Student: The target is a bacterial acylphosphatase, with this sequence: MKRVRLLISGKVQGVWYRQSTLNKAREVGVTGTVKNLDDGRVEAEIQGSEAQVQSMINWCHTGPEHARVDHIDVEDLHLAHNETSFLIMR

The starting nanobody, numbered sequentially like the target, is: QVQLVESGGGSVQAGGSLRLSCAASGSISSFYIVGWFRQAPGKEREGVAALTTRRGRTYYADSVKGRFTVSLDNAKNTVYLQMNSLKPEDTALYYCAAAGNALYNPLEPKYYQYWGQGTQVTVSA

Backbone model:
């Protein structure tokens, strides 16, 4: 089990990015969170197997139809205990 | 079409140094990450070092930490692997590889999309 923070830059707010990330997270089977940042980026925390985490990173580079993803920063995190879902956060 | 070309391999005595180069046909900064891998006869291909092109973050296998340095020269569109204090165990075919997306595990070869043909490094006792 691995956990990462993604900081996603580009045209990523106001384009259905958070909801699309939630939908993909449920399909892949990862837990975590996604939220908009005040600086225009999207932050996601993703927990799953190494393969699941990489699959989510790959999808995040594409995103939904109207998004433009310019860069993703990846940071390792400690595992969250007892996390069972993927949530959009404020 | 992306092409990666390694150079700088050769034979050296233990304790010696070599510098490998990886040149890209397109802009190397268009990749997220460039990595160096090696494969010795009878062994699986393993990650050696990697460098993110935008942030310059580096990653090293434990077996090469303190001896090898990966670097990027944007002006020459080239990634280097400086190998110092070489050991016979470093003998292998060395590959340059690149990926367009961020990677969770920069030293895992299966996540890299583009590969060079390899350059041989031989370290004699």
């Amino acid at each position: 089990m691995k956990r990462v923070r993604l900081l996603i830059s580009g045209k990523v707010q106001g384009v259905w990015y958070r909801q699309s990330t939630l939908n993909k997270a449920r399909e892949v089977g990862v837990t975590g969170t996604v939220k908009n940042l005040d600086d225009g980026r999207v932050e996601a925390e993703i927990q799953g197997s190494e393969a699941q985490v990489q699959s989510m990173i790959n999808w995040c580079h594409t995103g939904p139809e109207h998004a433009r993803v310019d860069h993703i920063d990846v940071e390792d995190l400690h595992l969250a205990h007892n996390e069972t879902s993927f949530l959009i956060m404020r | 079409q992306v092409q990666l070309v390694e150079s700088g391999g050769g034979s050296v005595q233990a304790g010696g140094s070599l510098r490998l180069s990886c040149a890209a046909s397109g802009s190397i900064s268009s990749f997220y990450i460039v990595g160096w891998f090696r494969q010795a006869p009878g062994k699986e291909r393993e990650g050696v070092a990697a460098l993110t092109t935008r942030r310059g973050r580096t990653y090293y296998a434990d077996s090469v930490k303190g001896r090898f340095t990966v670097s990027l020269d944007n002006a020459k569109n080239t990634v280097y692997l400086q190998m110092n204090s070489l050991k016979p165990e470093d003998t292998a075919l060395y590959y340059c590889a690149a990926a367009g997306n961020a990677l969770y595990n920069p030293l895992e070869p299966k996540y890299y999309q583009y590969w060079g043909q390899g350059t041989q490094v031989t370290v004699s006792a």

Tutor: Everything said here about structures and binding comes from computational prediction, not measurement.

Student: What happens in the first step, R54V/N105Y?

Tutor: The modelled interaction gets much weaker, and the starting design stays. In it, the binder's R54 in CDR2 rests against target H71, while N105 in CDR3 grazes target E50 and Q54. The variant cannot be placed reliably on the target, so neither mutation can be singled out.

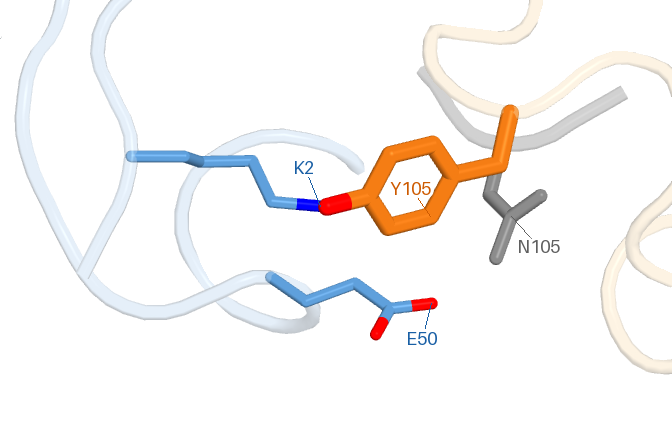
N105Y near target K2 and E50, with the old side chain gray, the new one orange and target residues blue. These views use one predicted model apiece and draw its polar contacts as dashes; the discussion ignores those that don't recur across predictions.

Student: What does Y32W do in CDR1?

Tutor: It is predicted to improve binding and is carried forward. Like tyrosine, tryptophan packs against target H71 and hydrogen bonds to the backbone of I72, but it also reaches V74. The larger ring probably covers more of this strand while still donating a hydrogen bond. A close approach between two acids, binder E108 and target E50, also disappears.

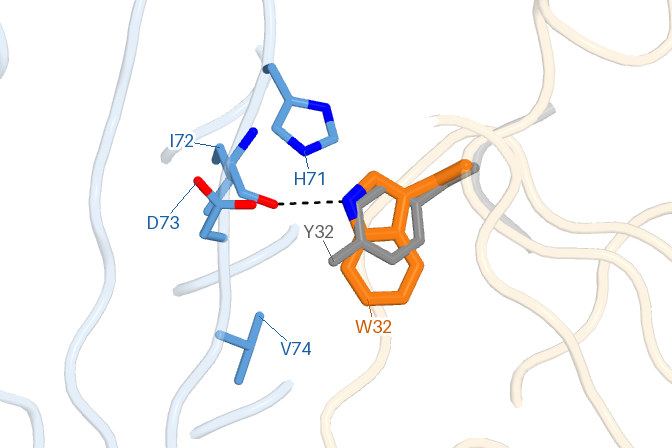
Y32W with target H71, I72, D73 and V74.

Student: How about R55E/N101M/P106R?

Tutor: The trio is superior by the score and becomes the best design so far. In CDR3, P106 had no lasting contact, whereas R106 forms a salt bridge with target D76 and a hydrogen bond to the backbone of V74. M101 still lies against target H61 but loses asparagine's hydrogen bond to N58.

In CDR2, E55 gives up a salt bridge to target D73, leaving two acids close together, but it packs against D73 and H71 and hydrogen bonds to the latter. Binder R57 now pairs with D73 and E75, and N105 replaces Y111 in hydrogen bonding to target E50. Positive charge plausibly suits the acidic strand, though this step cannot divide the credit.

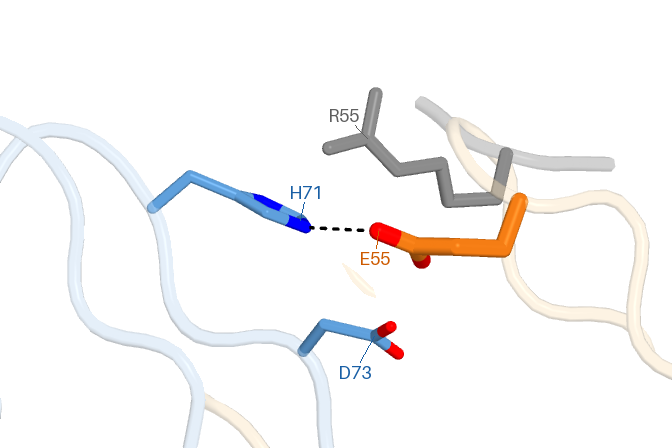
R55E with target H71 and D73.

Student: And A102L, in CDR3?

Tutor: Binding is predicted to suffer badly, so alanine stays. Leucine keeps the backbone hydrogen bonds to target Q54 and H61 and extends the packing from H61 and I72 to V74. However, binder W32 shifts onto H61, H71 and I72, losing its hydrogen bond and its V74 contact, and E55 loses its bond to H71. The extra bulk seems to displace a well-seated neighbour.

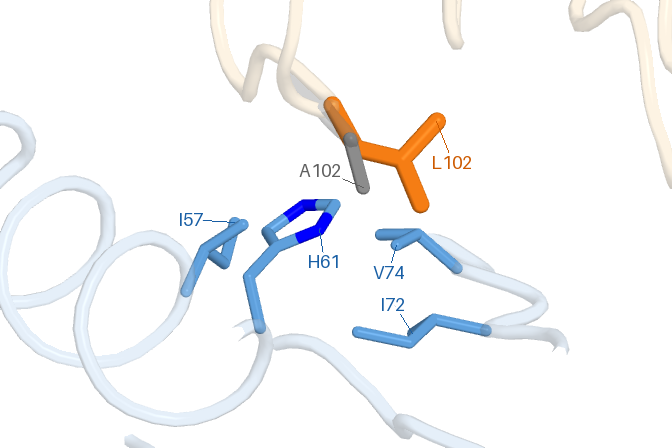
A102L with target I57, H61, I72 and V74.

Student: What comes of Y59D/R106H?

Tutor: The modelled interaction gets weaker, and the pair is dropped. Y59 in CDR2 only brushed target V74, and aspartate makes no consistent contact. Histidine, shorter than arginine and mostly neutral, loses both the D76 salt bridge and the bond to V74. Binder Y104 and R57 pick up hydrogen bonds to those residues, but R57 lets go of E75. Making the binder more negative beside an acidic strand may be the cost.

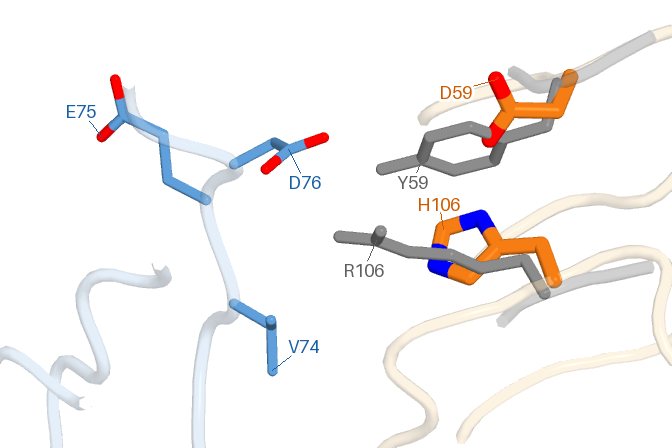
R106H and Y59D with target V74, E75 and D76.

Student: What about N105H?

Tutor: It is far inferior by the score, so asparagine remains. N105 hydrogen bonded to E50 on the target helix. Histidine packs against E50 and Q54 and bonds to Q54 through the backbone instead, while binder A102 and Y111 lose contacts with Q54. The ring may disturb how CDR3 sits on the helix.

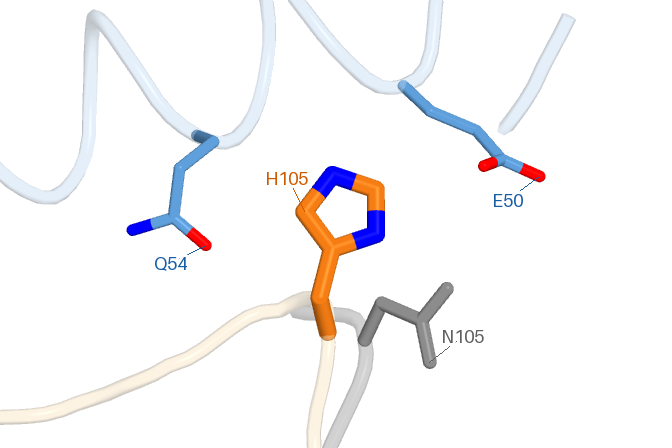
N105H with target E50 and Q54.

Student: How does Y111D fare in CDR3?

Tutor: The modelled interaction becomes much weaker, and tyrosine is kept. Its ring lay against target Q54, whereas aspartate holds no contact, and binder A102 also comes away from target I72. Losing the ring's surface probably matters, and a negative charge near target E50 may add to the harm.

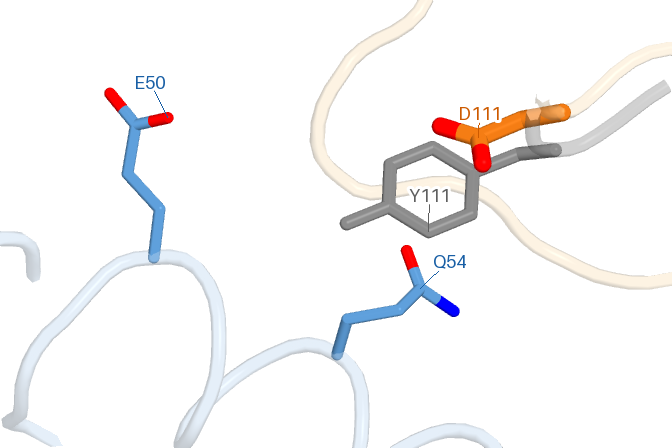
Y111D with target E50 and Q54.

Student: And N105G/Y111K?

Tutor: This is predicted to impair binding severely and is discarded. It removes the side chain that bonded to target E50, along with the ring on Q54. Lysine might seem to suit an acidic neighbour, but no dependable binding arrangement emerges, so its own effect is unknown.

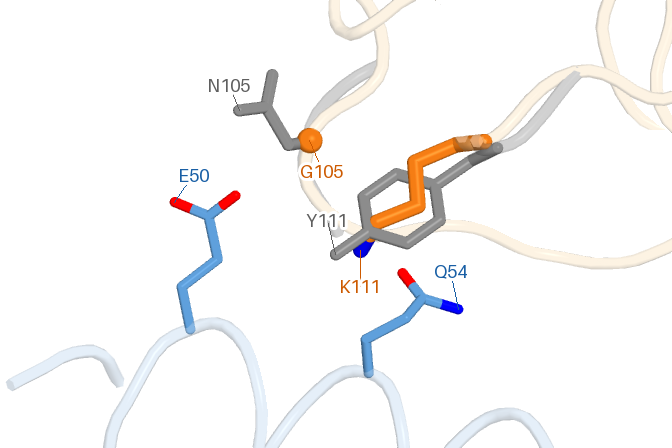
Y111K and N105G, laid onto the earlier design's pose, with target E50 and Q54.

Student: What is the result of W32N/R57V?

Tutor: By the score it is greatly inferior, so both are rejected. Asparagine only skims target H71 and I72, without tryptophan's hydrogen bond or V74 packing. Valine, short and uncharged, cannot replace arginine's salt bridges to target D73 and E75. Two holds on the same strand vanish together, and either loss could matter.

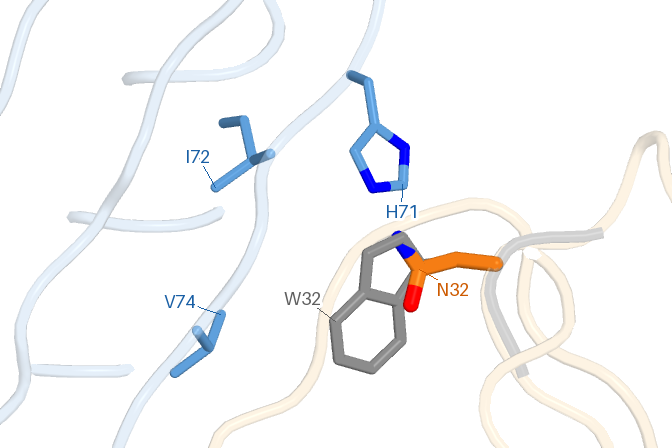
W32N with target H71, I72 and V74.

Student: What about L103I/Y111L, both in CDR3?

Tutor: The pair is predicted to impair binding and is not kept. L103 lightly touched target Q54, I57 and V74, and isoleucine grazes only Q54. L111 also just grazes Q54, where the ring had packed. Binder Y104 moves from target K2 and V4 toward E50 and Q54, and R106 comes near the similarly charged K2. The loop seems to settle less favorably.

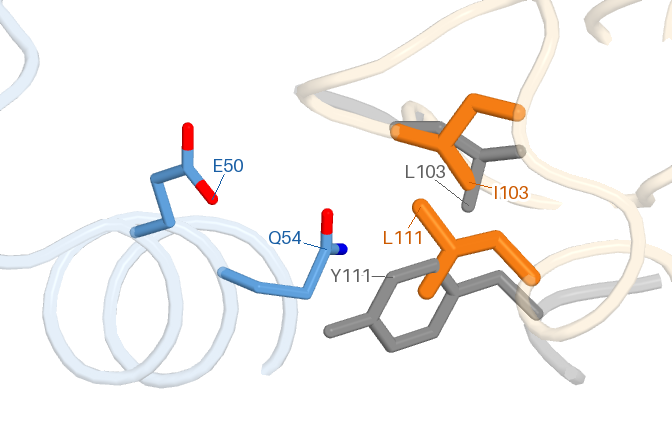
L103I and Y111L with target E50 and Q54.

Student: And M101L/A102S/L103Q?

Tutor: The modelled interaction weakens, so the best design so far stands. L101 still packs on target H61, and Q103 remains peripheral. Serine gains a hydrogen bond to the backbone of target I72 but loses alanine's bond to Q54 and packing on H61. Meanwhile, binder W32 loses its own I72 bond and its V74 contact. Serine may compete with tryptophan, though it is not tested alone.

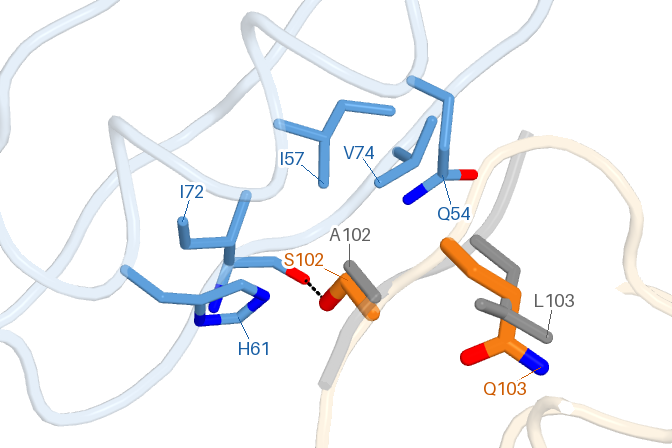
A102S and L103Q with target Q54, I57, H61, I72 and V74.

Student: What does W32V do?

Tutor: A large loss of binding is predicted, and tryptophan stays. Valine keeps no contact with the target: the I72 hydrogen bond and V74 packing go, and binder A102 slips off target H61. Being hydrophobic is apparently not enough here, where reach and a hydrogen bond donor both seem useful.

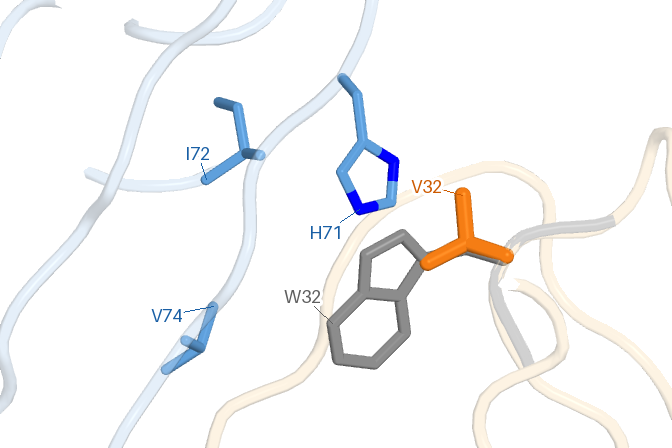
W32V with target H71, I72 and V74.

Student: How does R54K/L103D/R106L turn out?

Tutor: It is far inferior by the score and is set aside. The mutations replace the arginine against target H71, put an acid near the hydrophobic I57 and V74, and remove the charge that paired with D76. Any of these could hurt, but the variant has no trustworthy placement from which to judge.

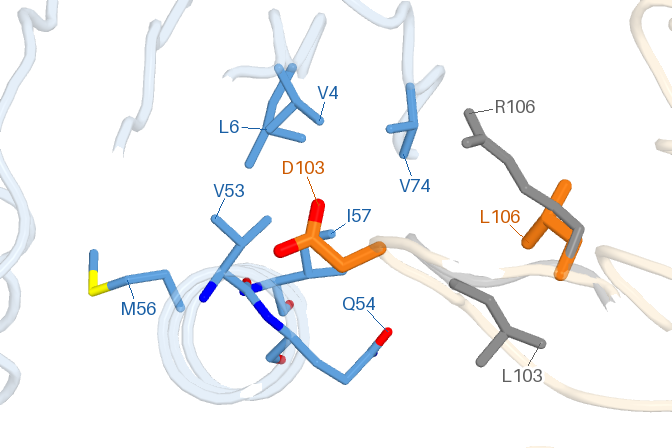
R106L and L103D, laid onto the earlier design's pose, with target V4, L6, V53, Q54, M56, I57 and V74.

Student: And R54S/Y104R/N105G?

Tutor: The modelled interaction is again much weaker, and none is retained. Binder Y104 nestled among target K2, V4, E50 and V53, a partly hydrophobic patch that may suit arginine poorly. The side chains meeting target H71 and bonding to E50 are cut back too. With the resulting complex so uncertain, these explanations remain guesses.

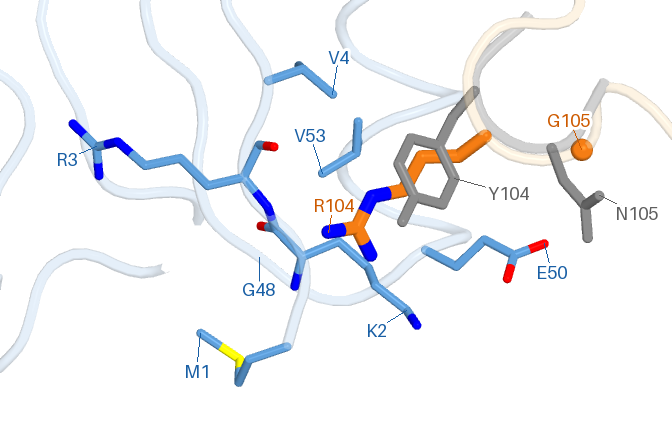
Y104R and N105G, laid onto the earlier design's pose, with target M1, K2, R3, V4, G48, E50 and V53.

Student: What about Y104W alone?

Tutor: It is predicted to impair binding sharply, so tyrosine remains. Tryptophan keeps target K2, E50 and V53, and adds Q54 packing and a hydrogen bond to the backbone of E50, but loses V4. Binder N105 leaves E50, and A102 stops packing on H61. The larger ring probably fits less well between the target's strand and helix.

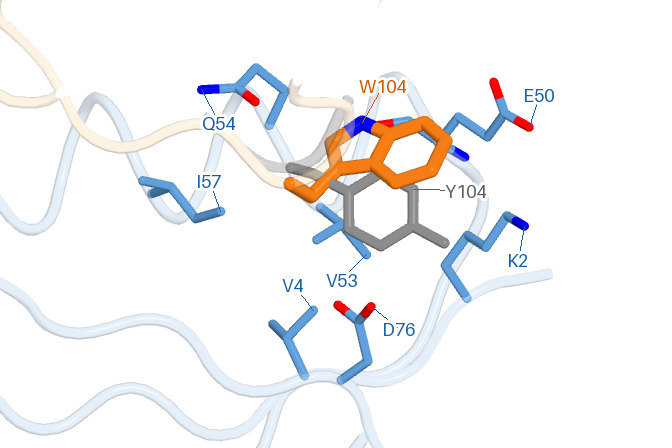
Y104W with target K2, V4, E50, V53, Q54, I57 and D76.

Student: And L103Q by itself?

Tutor: The modelled interaction is essentially unchanged, and the mutation is not adopted. Glutamine brushes target Q54 and I57 much as leucine did, which suggests that the other two mutations drove the decline with M101L/A102S/L103Q. Binder N105 loses its E50 contacts and A102 its Q54 bond, so those losses alone are unlikely to explain the large declines in other steps.

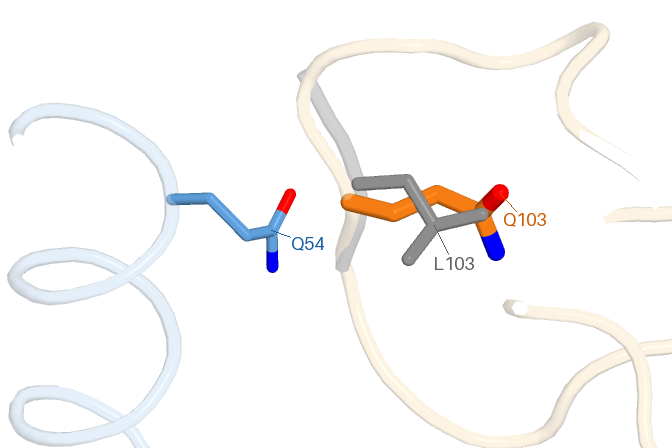
L103Q with target Q54.

Student: What happens with R57K/L103I?

Tutor: The modelled interaction gets stronger, making this the best design so far. Lysine keeps the salt bridge to target D73 and trades the one to E75 for a hydrogen bond to the backbone of V74. Isoleucine only grazes target Q54, and binder A102 loses its I72 contact. Lysine may fit the strand better, though neither mutation is isolated. The result also points to Y111L as the likelier problem in L103I/Y111L.

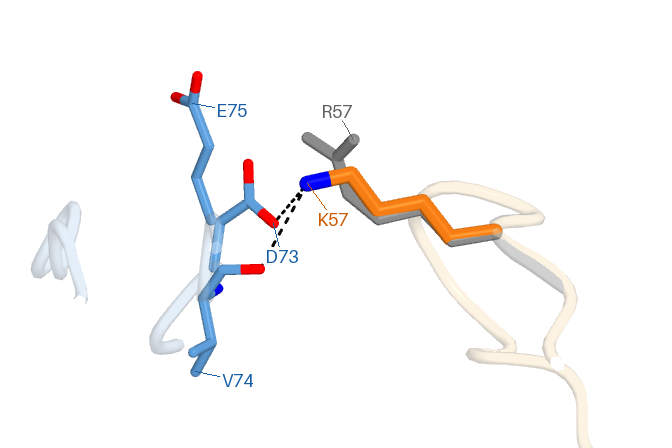
R57K with target D73, V74 and E75.

Student: How about Y104H/Y111F?

Tutor: The score makes it far inferior, and both tyrosines stay. F111 still packs against target Q54. Histidine keeps K2 and E50 and gains a hydrogen bond to Q54, but loses the hydrophobic V4 and V53. Binder N105 also leaves E50, and R106 approaches target K2. The smaller, more polar ring at 104 is the likelier cause, although Y111F may contribute.

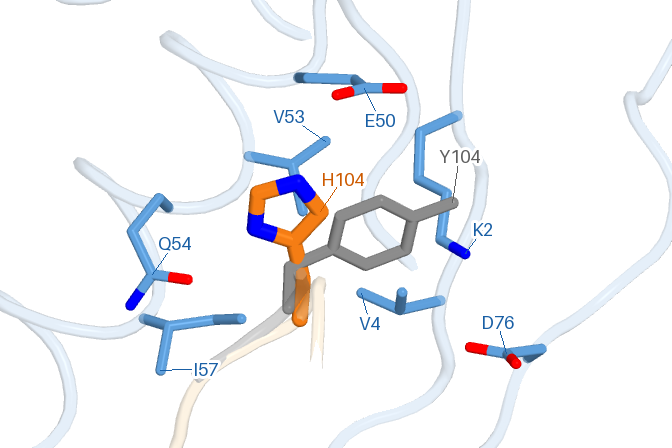
Y104H with target K2, V4, E50, V53, Q54, I57 and D76.

Student: What does R106P do?

Tutor: Restoring proline is predicted to impair binding greatly, so arginine stays. The salt bridge to target D76 and the hydrogen bond to the backbone of V74 vanish, with nothing in their place. This single mutation supports the idea that arginine contributed to the gain from R55E/N101M/P106R.

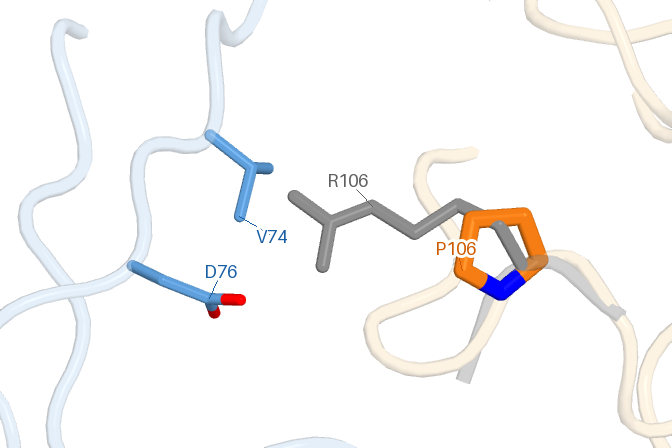
R106P with target V74 and D76.

Student: Which design is best overall?

Tutor: The one carrying Y32W/R55E/R57K/N101M/L103I/P106R. It is far superior to the start by the score, and its interface is predicted with confidence. Its sequence is: QVQLVESGGGSVQAGGSLRLSCAASGSISSFWIVGWFRQAPGKEREGVAALTTREGKTYYADSVKGRFTVSLDNAKNTVYLQMNSLKPEDTALYYCAAAGMAIYNRLEPKYYQYWGQGTQVTVSA

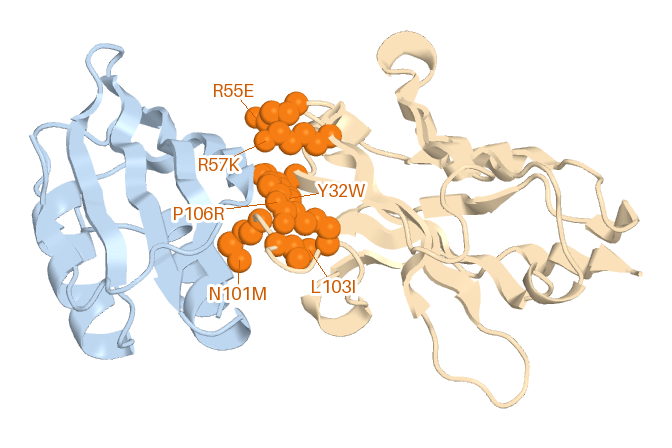
The whole final complex, with the target pale blue, the binder pale orange and side chains that differ from the start as orange spheres.

Student: So what does this target want from a binder?

Tutor: Along the target strand from H71 to D76, the predictions favor a large, hydrogen-bonding ring at binder position 32 and long, positive side chains at 57 and 106. These pair with target D73 and D76 while bonding to the strand's backbone. Binder R54 and E55 cover target H71, though their separate contributions are unresolved.

Toward the helix, the predictions favor tyrosine at binder position 104, spanning target V4 and V53, with a small alanine at 102, asparagine at 105 and a ring at 111 against target Q54. Binder M101 rests on target H61, and 103 tolerates some variety.

They argue against shrinking binder position 32, removing the charge at 106, adding bulk at 102 or 105, resizing the ring at 104, or putting an acid at 111. Even a side chain that gains contacts can weaken the modelled interaction when it unsettles its neighbours.